# Designing a minibinder for carbon monoxide dehydrogenase subunit G

The target is carbon monoxide dehydrogenase subunit G from Sphingomonadaceae.

Target sequence: MTISIDATIDAPLERVWAMISDFKNLQRWHPLVERCETKGEGEGAVRTVYFADSWAAEKLERLDQEQHVLHYAIIDGSNPAATGLRGEISLMAADEGRTKLTWISGVDPARADAQALDDYLRIYYPDRIEHLREALRPSNG

Starting binder sequence: MSSEEEEDEKREEVVALLEELRKVLREAANSPLEEFPHLKPIVEELIEKIGEELGKVPEQVRQIFGAFFRMNEQRFQMIKRRFRRRARRARR

Co-folded model of the target and the binder:
């Protein structure tokens, strides 16, 4: 089951990319992250992200600074349904100095919980994108 | 109606309520001071309803959605604190 979410972000490509590709600092656009511990740098790095009552370990599988493409995989965590999920975020310049973001993921249809997981990701990814928009909005003085 | 269809309907209801919660929280986070008091009880009713509906789904489904629900509950607390600070500053 393939999930593809497109969004337009009201920020320049370089600003959006700087936020997303800062692998060690997920809390910059995930406000509920309590702690993020990262081993390694660049491709192959693993971040362990802690929330109040859950955690996930994510491996950076591809980081293409020129094409603005990032691939990740969830390799462990407190929610076993998420282990094995892979995702791809890619950015392109859009009109008016904006950015087009594409988030691609998928759920193995053979999983017993496949439909529930697919339903969840379709509300989770748009929520992450909205928090990204919030993080990129200019601060009110 | 089959047992599988009943489970699908219960899961879909949780999804719909969570989507509505996400939308109302976004509205609340961006609301003017005088609008937040009207949005607050709407969010509270949604949170209560989602808690009830999560009790009706299988445990495996509850585990998938529970973390997301708790994240949004925490976000609501952050929004309420921000509103209180905004309200105090505006009275000056």
């Amino acid at each position: 089951m393939t999930i593809s979410i497109d969004a337009t972000i009201d920020a320049p490509l370089e600003r959006v990319w700087a936020m997303i590709s800062d692998f060690k600092n997920l809390q910059r656009w995930h406000p509920l992250v309590e702690r993020c511990e990262t081993k390694g740098e660049g491709e192959g790095a693993v971040r362990t992200v802690y929330f109040a009552d859950s955690w996930a370990a994510e491996k950076l599988e591809r980081l293409d600074q020129e094409q603005h493409v990032l691939h990740y995989a969830i390799i462990d965590g407190s929610n076993p349904a998420a282990t094995g999920l892979r995702g791809e975020i890619s950015l392109m310049a859009a009109d008016e100095g904006r950015t087009k973001l594409t988030w691609i993921s998928g759920v193995d249809p053979a999983r017993a919980d496949a439909q529930a997981l697919d339903d969840y990701l379709r509300i989770y990814y748009p929520d992450r994108i909205e928090h990204l928009r919030e993080a990129l909005r200019p601060s009110n003085g | 109606m089959s047992s599988e269809e009943e489970e699908d309907e219960k899961r879909e209801e949780v999804v719909a309520l969570l989507e509505e919660l996400r939308k109302v929280l976004r509205e609340a986070a961006n609301s003017p001071l005088e609008e937040f008091p009207h949005l607050k009880p709407i969010v509270e009713e949604l949170i209560e309803k989602i808690g009830e509906e999560l009790g009706k789904v299988p445990e495996q489904v509850r585990q998938i959605f529970g973390a997301f629900f708790r994240m949004n509950e925490q976000r609501f607390q952050m929004i309420k604190r921000r509103f209180r600070r905004r309200a105090r500053r505006a009275r000056r």

All structures and changes in binding described here are computed predictions, and none has been confirmed by measurement.

## R26H and F68L

The binder's Arg26, in helix 1, rests against target Glu130, while its Phe68, in helix 3, meets target Tyr120, Ile123, Tyr124 and Asp127. Suppose R26H and F68L are introduced. What happens to binding?

It is predicted to improve. His26 keeps the contact with target Glu130, and Leu68 holds on to target Tyr120 and Ile123, although binder Arg75 loses a hydrogen bond to target His131. The smaller side chains may fit more easily against the target's helix, but neither swap can be credited alone. This design becomes the template, the sequence on which further swaps are made.

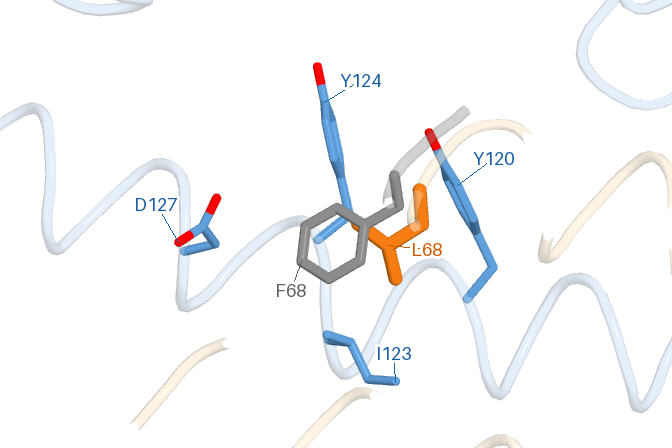
F68L beside target Tyr120, Ile123, Tyr124 and Asp127, with the old side chain gray, the new one orange and target residues blue. In every panel, a dashed line is a polar contact in that particular model; the description keeps to bonds found in a majority of the models.

## L68R and M71W

In binder helix 3, Leu68 lies on target Tyr120 and Ile123, and Met71 on target Leu32 and Phe51. Consider L68R with M71W. Does the pair raise, lower or preserve binding?

It lowers predicted binding sharply. The binder can no longer be placed reliably, so its new contacts are unknown. A charge in a hydrophobic patch or the bulk of tryptophan could be responsible. The template stays as it is.

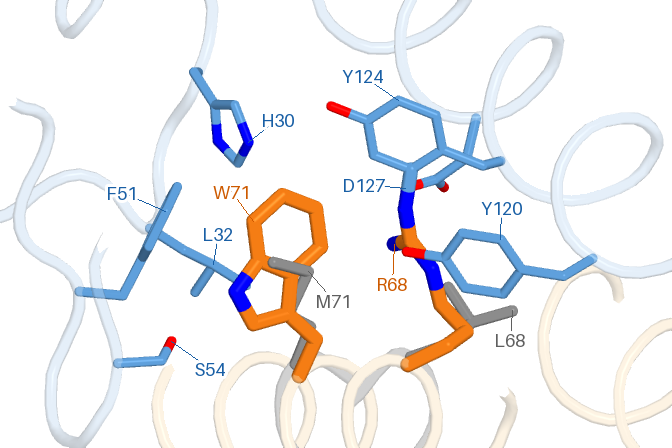
L68R and M71W with target Leu32, Phe51, Tyr120 and Tyr124.

## M71E and Q74R

Binder Met71 contacts target Leu32 and Phe51, and a turn along helix 3, Gln74 grazes target Leu32 and Ala52. Would a design with M71E and Q74R be preferred over the template?

No, the template is expected to bind far better. Glu71 keeps target Leu32 and forms a salt bridge with target Arg128, while Arg74 touches target Ala52 and pairs with target Asp53. However, binder Gln60 and Val61 lose target Asp113 and Ala116, respectively. The new pairings may come at the cost of how the rest of the helix sits. This design is set aside.

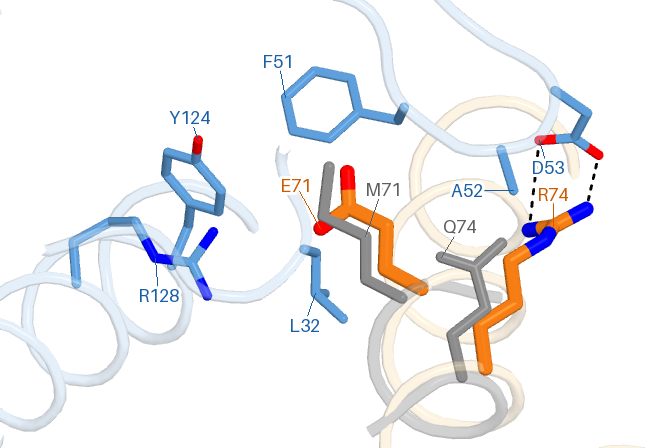
M71E and Q74R with target Leu32, Phe51, Ala52, Asp53 and Arg128.

## N30R

Asn30, in binder helix 1, makes a hydrogen bond to target Glu134. Does N30R improve binding, or is it a liability?

It is a predicted liability here. The hydrogen bond disappears, and Arg30 lies close to target Arg137. Trading a polar bond for repulsion between positive charges probably explains the decline. The template keeps Asn30.

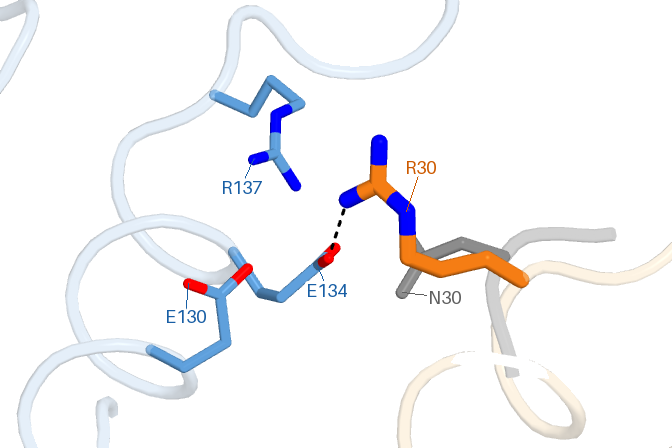
N30R with target Glu130, Glu134 and Arg137.

## E6L and V61D

Glu6, in binder helix 1, has no lasting contact with the target, and Val61, in binder helix 3, touches target Ala116. Would E6L with V61D make a stronger or a weaker candidate?

Neither, as the design seems equivalent in the prediction. Leu6 also stays clear of the target, and Asp61 still meets target Ala116. Position 61 may be exposed enough for water to accommodate a charge. Neither swap is kept.

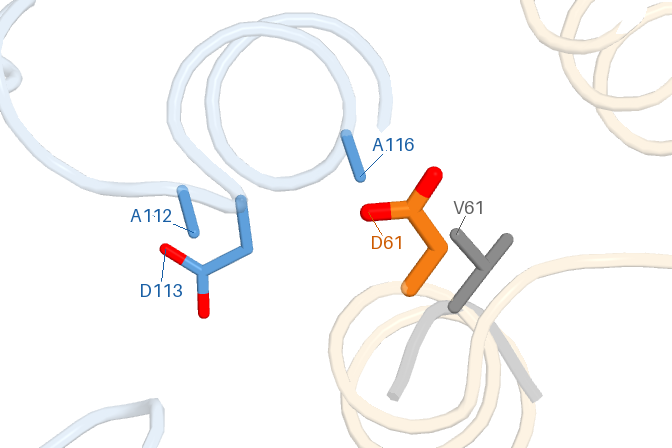
V61D with target Ala112, Asp113 and Ala116.

## L18V and Q63M

The binder's Leu18, in helix 1, lightly brushes target Ile123, as its Gln63, in helix 3, does target Asn79. Suppose L18V and Q63M are introduced. What happens to binding?

It is predicted to weaken. Val18 settles against target Ile123 and Met63 against target Pro80, so the contacts do not explain the loss. Valine's lower preference for helices may contribute, but the two swaps cannot be separated. The template is unchanged.

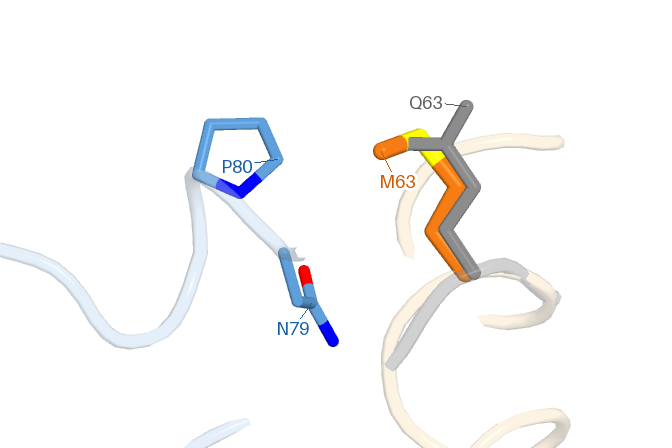
Q63M with target Asn79 and Pro80.

## R11H

Arg11, in binder helix 1, lies along target Gln115 and Ala116 and forms a salt bridge with target Asp119. Consider R11H. Does it raise, lower or preserve binding?

It greatly lowers computed binding. His11 touches the same residues, but the salt bridge gives way to a hydrogen bond, and binder Val61 loses target Ala116. Histidine is shorter and mostly uncharged, which suggests that arginine's reach and charge matter here. Arg11 stays.

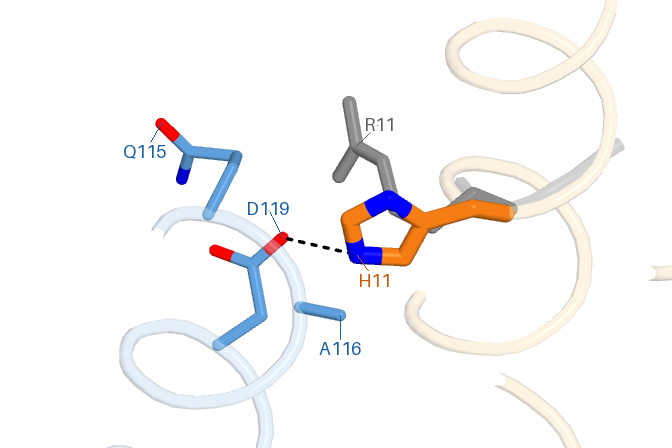
R11H with target Gln115, Ala116 and Asp119.

## L18N and R70M

Binder Leu18 only skims target Ile123, while Arg70, in binder helix 3, forms a salt bridge with Asp53 in a target loop. Would a design with L18N and R70M be preferred over the template?

No, the template is predicted to bind far better, and no dependable model of the new complex emerges. Methionine cannot form the salt bridge, and polar asparagine may unsettle the hydrophobic packing around helix 1. Either could account for the drop, and both are discarded.

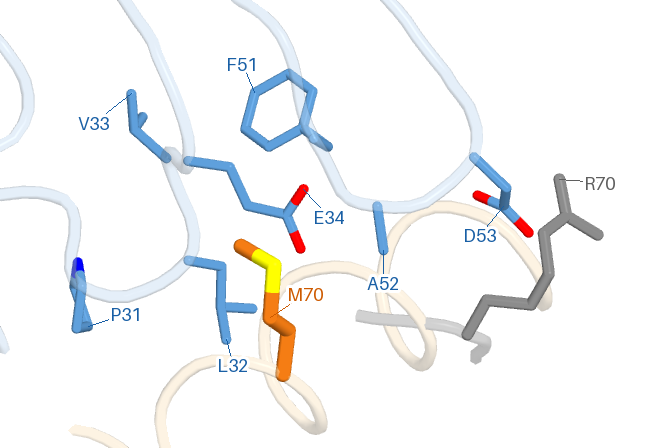
R70M overlaid on the template's pose, with target Leu32, Phe51, Ala52 and Asp53.

## M71E and N72F

In binder helix 3, Met71 sits against target Leu32 and Phe51, while its neighbor Asn72 makes no consistent contact. Does M71E with N72F improve binding, or is it a liability?

It improves modelled binding. Phe72 reaches target Ile123, and Glu71 retains target Leu32, though it comes near the like charge of target Asp127. Binder His26 gains a hydrogen bond to target Glu134, and binder Arg75 moves its salt bridge from that glutamate to target Asp127.

The added hydrophobic contact is a plausible cause, especially as M71E fares badly alongside Q74R, but neither swap is made alone. Both enter the template.

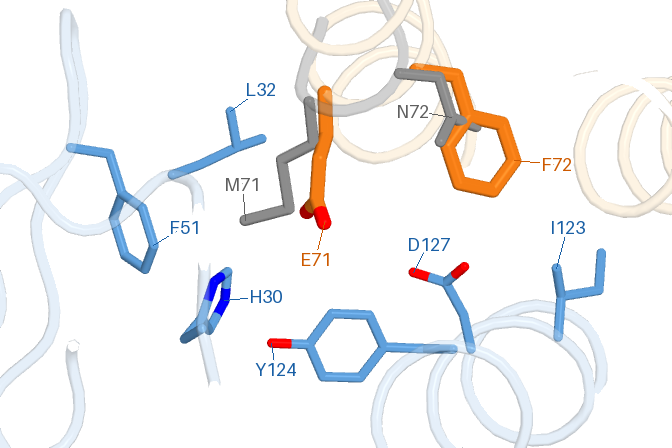
M71E and N72F with target Leu32, Phe51, Ile123 and Asp127.

## A67V

Ala67, in binder helix 3, makes only glancing contact with target Asn79. Would A67V give a stronger or a weaker candidate?

Neither, since predicted binding is about the same. Val67 meets target Tyr120, but binder Met78 loses target Leu32, so the gain and loss may cancel. The template keeps Ala67.

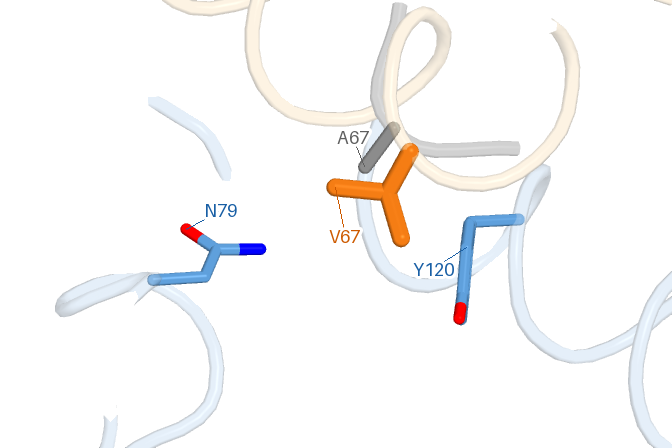
A67V with target Asn79 and Tyr120.

## F72I

Phe72, in binder helix 3, leans on target Ile123. Suppose F72I is introduced. What happens to binding?

It is expected to weaken greatly. Ile72 touches target Asp127 instead of Ile123. Binder His26 loses its hydrogen bond to target Glu134, and binder Val61 and Ile64 lose target Ala116 and Leu117. Isoleucine is hydrophobic too, but its shorter shape, branched next to the backbone, may seat the helix differently. Phe72 stays.

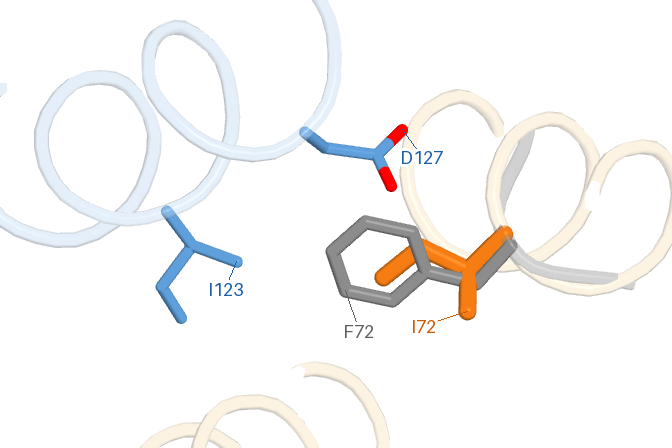
F72I with target Ile123 and Asp127, the template overlaid on the new pose.

## R75F

Arg75, in binder helix 3, forms a salt bridge with target Asp127, touches target His131 and lies near target Arg128. Consider R75F. Does it raise, lower or preserve binding?

It raises predicted binding. Phe75 fits against target Leu32 and His131. In binder helix 1, Arg22 gains target Pro126, and Asn30 rests on target Glu134 and hydrogen-bonds to target Arg137. Nonpolar packing and relief from a nearby positive charge apparently outweigh the lost salt bridge. R75F joins the template.

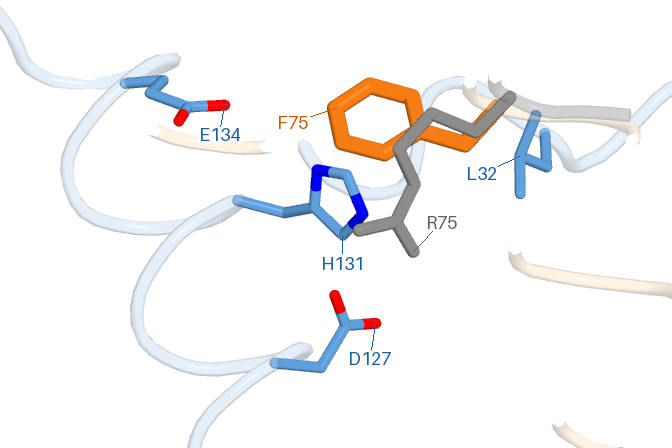
R75F with target Leu32, Asp127, His131 and Glu134.

## L18F and R70K

Binder Leu18 now rests on target Ile123, and binder Arg70 only just reaches target Asp53. Would a design with L18F and R70K be preferred over the template?

No, neither is predicted to bind better. Phe18 keeps target Ile123 and Lys70 touches target Asp53, with contacts both gained and lost elsewhere. Keeping one side chain hydrophobic and the other positive probably explains the tolerance. The template stands.

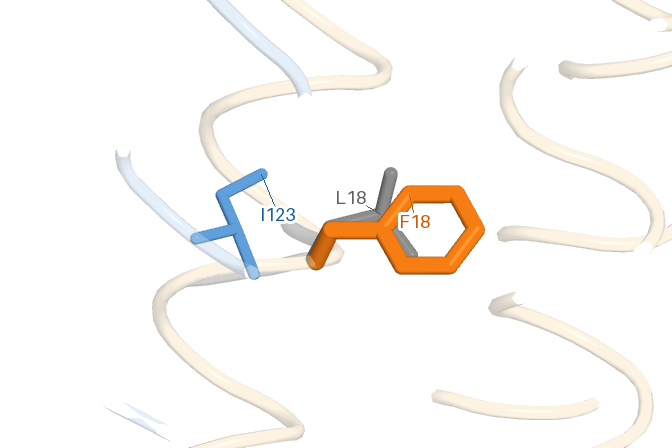
L18F with target Ile123.

## M78I

Met78, in binder helix 3, covers Pro31 and Leu32 in a target loop. Does M78I improve binding, or is it a liability?

Neither, for the computed effect is neutral. Ile78 only brushes those residues, but binder Phe75 picks up target Pro31, perhaps compensating. Met78 is retained.

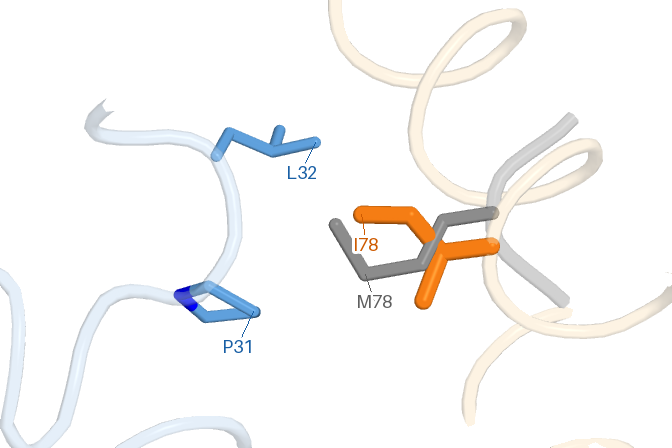
M78I with target Pro31 and Leu32.

## L68I and F72L

In binder helix 3, Leu68 contacts target Tyr120 and Ile123, and Phe72 contacts target Ile123 and Asp127. Would L68I with F72L make a stronger or a weaker candidate?

It seems about equal in predicted binding. Ile68 lies on target Tyr120 and Tyr124, while Leu72 grazes target Asp127. The contacts do not explain why this is tolerated when F72I is not. Leucine may suit the helix better at 72, though the partner swap and the template also differ. Neither swap is carried forward.

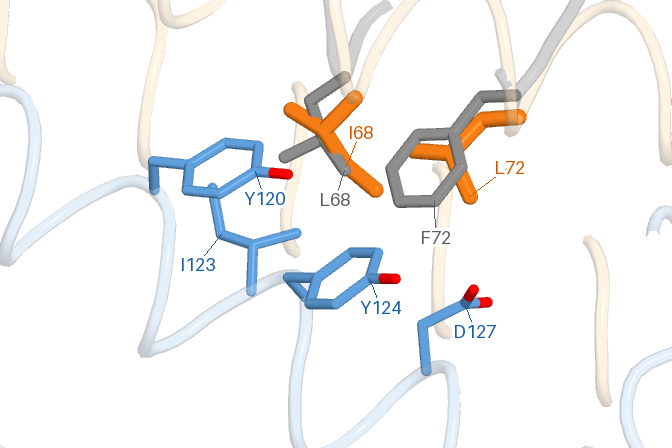
L68I and F72L with target Tyr120, Ile123, Tyr124 and Asp127.

## R22H and F65L

The binder's Arg22, in helix 1, runs across target Ile123, Pro126 and Asp127, and its Phe65, in helix 3, touches target Ala116 and Asp119. Suppose R22H and F65L are introduced. What happens to binding?

Little change is predicted. His22 keeps target Ile123 and hydrogen-bonds to target Asp127, while Leu65 shifts to target Tyr120. These contacts may simply stand in for the old ones. The template is unchanged.

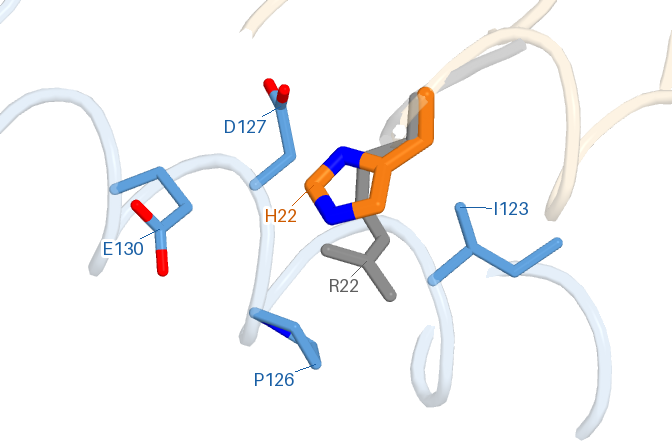
R22H with target Ile123, Pro126, Asp127 and Glu130.

## N30R and S31A

Binder Asn30 hydrogen-bonds to target Glu134 and Arg137, while Ser31, in the binder loop after helix 1, has no stable contact. Consider N30R with S31A. Does the pair raise, lower or preserve binding?

It preserves predicted binding. This time Arg30 forms a salt bridge with target Glu130, and Ala31 stays off the interface. The bridge may offset the lost hydrogen bonds, including that from binder His26 to target Glu134. The contrast with N30R alone suggests that arginine's effect depends on which charge it ends up facing. Neither swap is adopted.

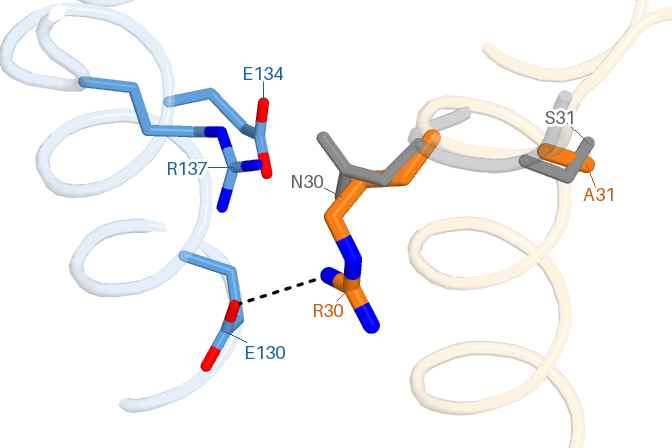
N30R and S31A with target Glu130, Glu134 and Arg137.

## The design with R26H, F68L, M71E, N72F and R75F

The best design overall carries these five swaps and is predicted to bind far better than the starting binder, with a confidently modelled interface.

Final binder sequence: MSSEEEEDEKREEVVALLEELRKVLHEAANSPLEEFPHLKPIVEELIEKIGEELGKVPEQVRQIFGALFREFEQFFQMIKRRFRRRARRARR

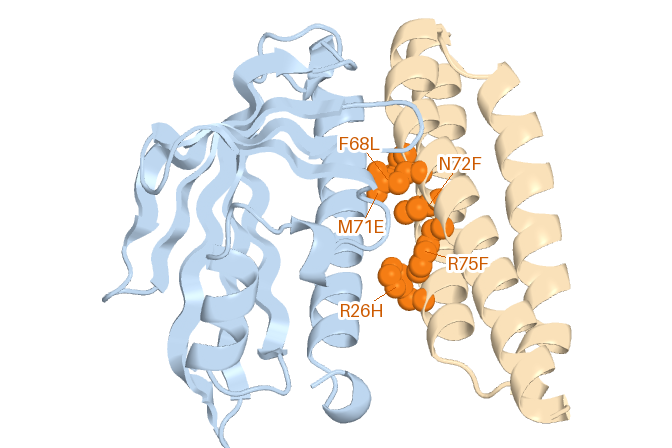
The whole final complex, with the target pale blue, the binder pale orange and the side chains that differ from the start as orange spheres.

## What this target wants from a binder

The predictions favor two helices with different jobs. Binder helix 1 supplies mainly polar anchors. Position 11 calls for a long, positive side chain to pair with target Asp119. Binder His26 and Asn30 offer hydrogen bonds to target Asp127, Glu134 and Arg137. Between these anchors, leucine or phenylalanine at 18 and arginine or histidine at 22 lie against target Ile123.

Binder helix 3 supplies mainly hydrophobic packing. Its Ile64 and Phe65 sit around target Ala116, and a medium aliphatic side chain at 68 suits target Tyr120. Phenylalanine is favored at 72, against target Ile123, and at 75, against target Leu32 and His131. Leucine is also tolerated at 72 alongside L68I, and binder positions 61, 65, 67 and 78 accept the alternatives tried.

The predictions argue most directly against histidine at 11, isoleucine at 72 and a positive charge facing target Arg137. Paired swaps also suggest caution with a charge at 68, tryptophan at 71, arginine at 74, valine or asparagine at 18, and loss of the positive charge at 70. Extra salt bridges do not ensure better predicted binding, and they seem useful only when the surrounding packing holds.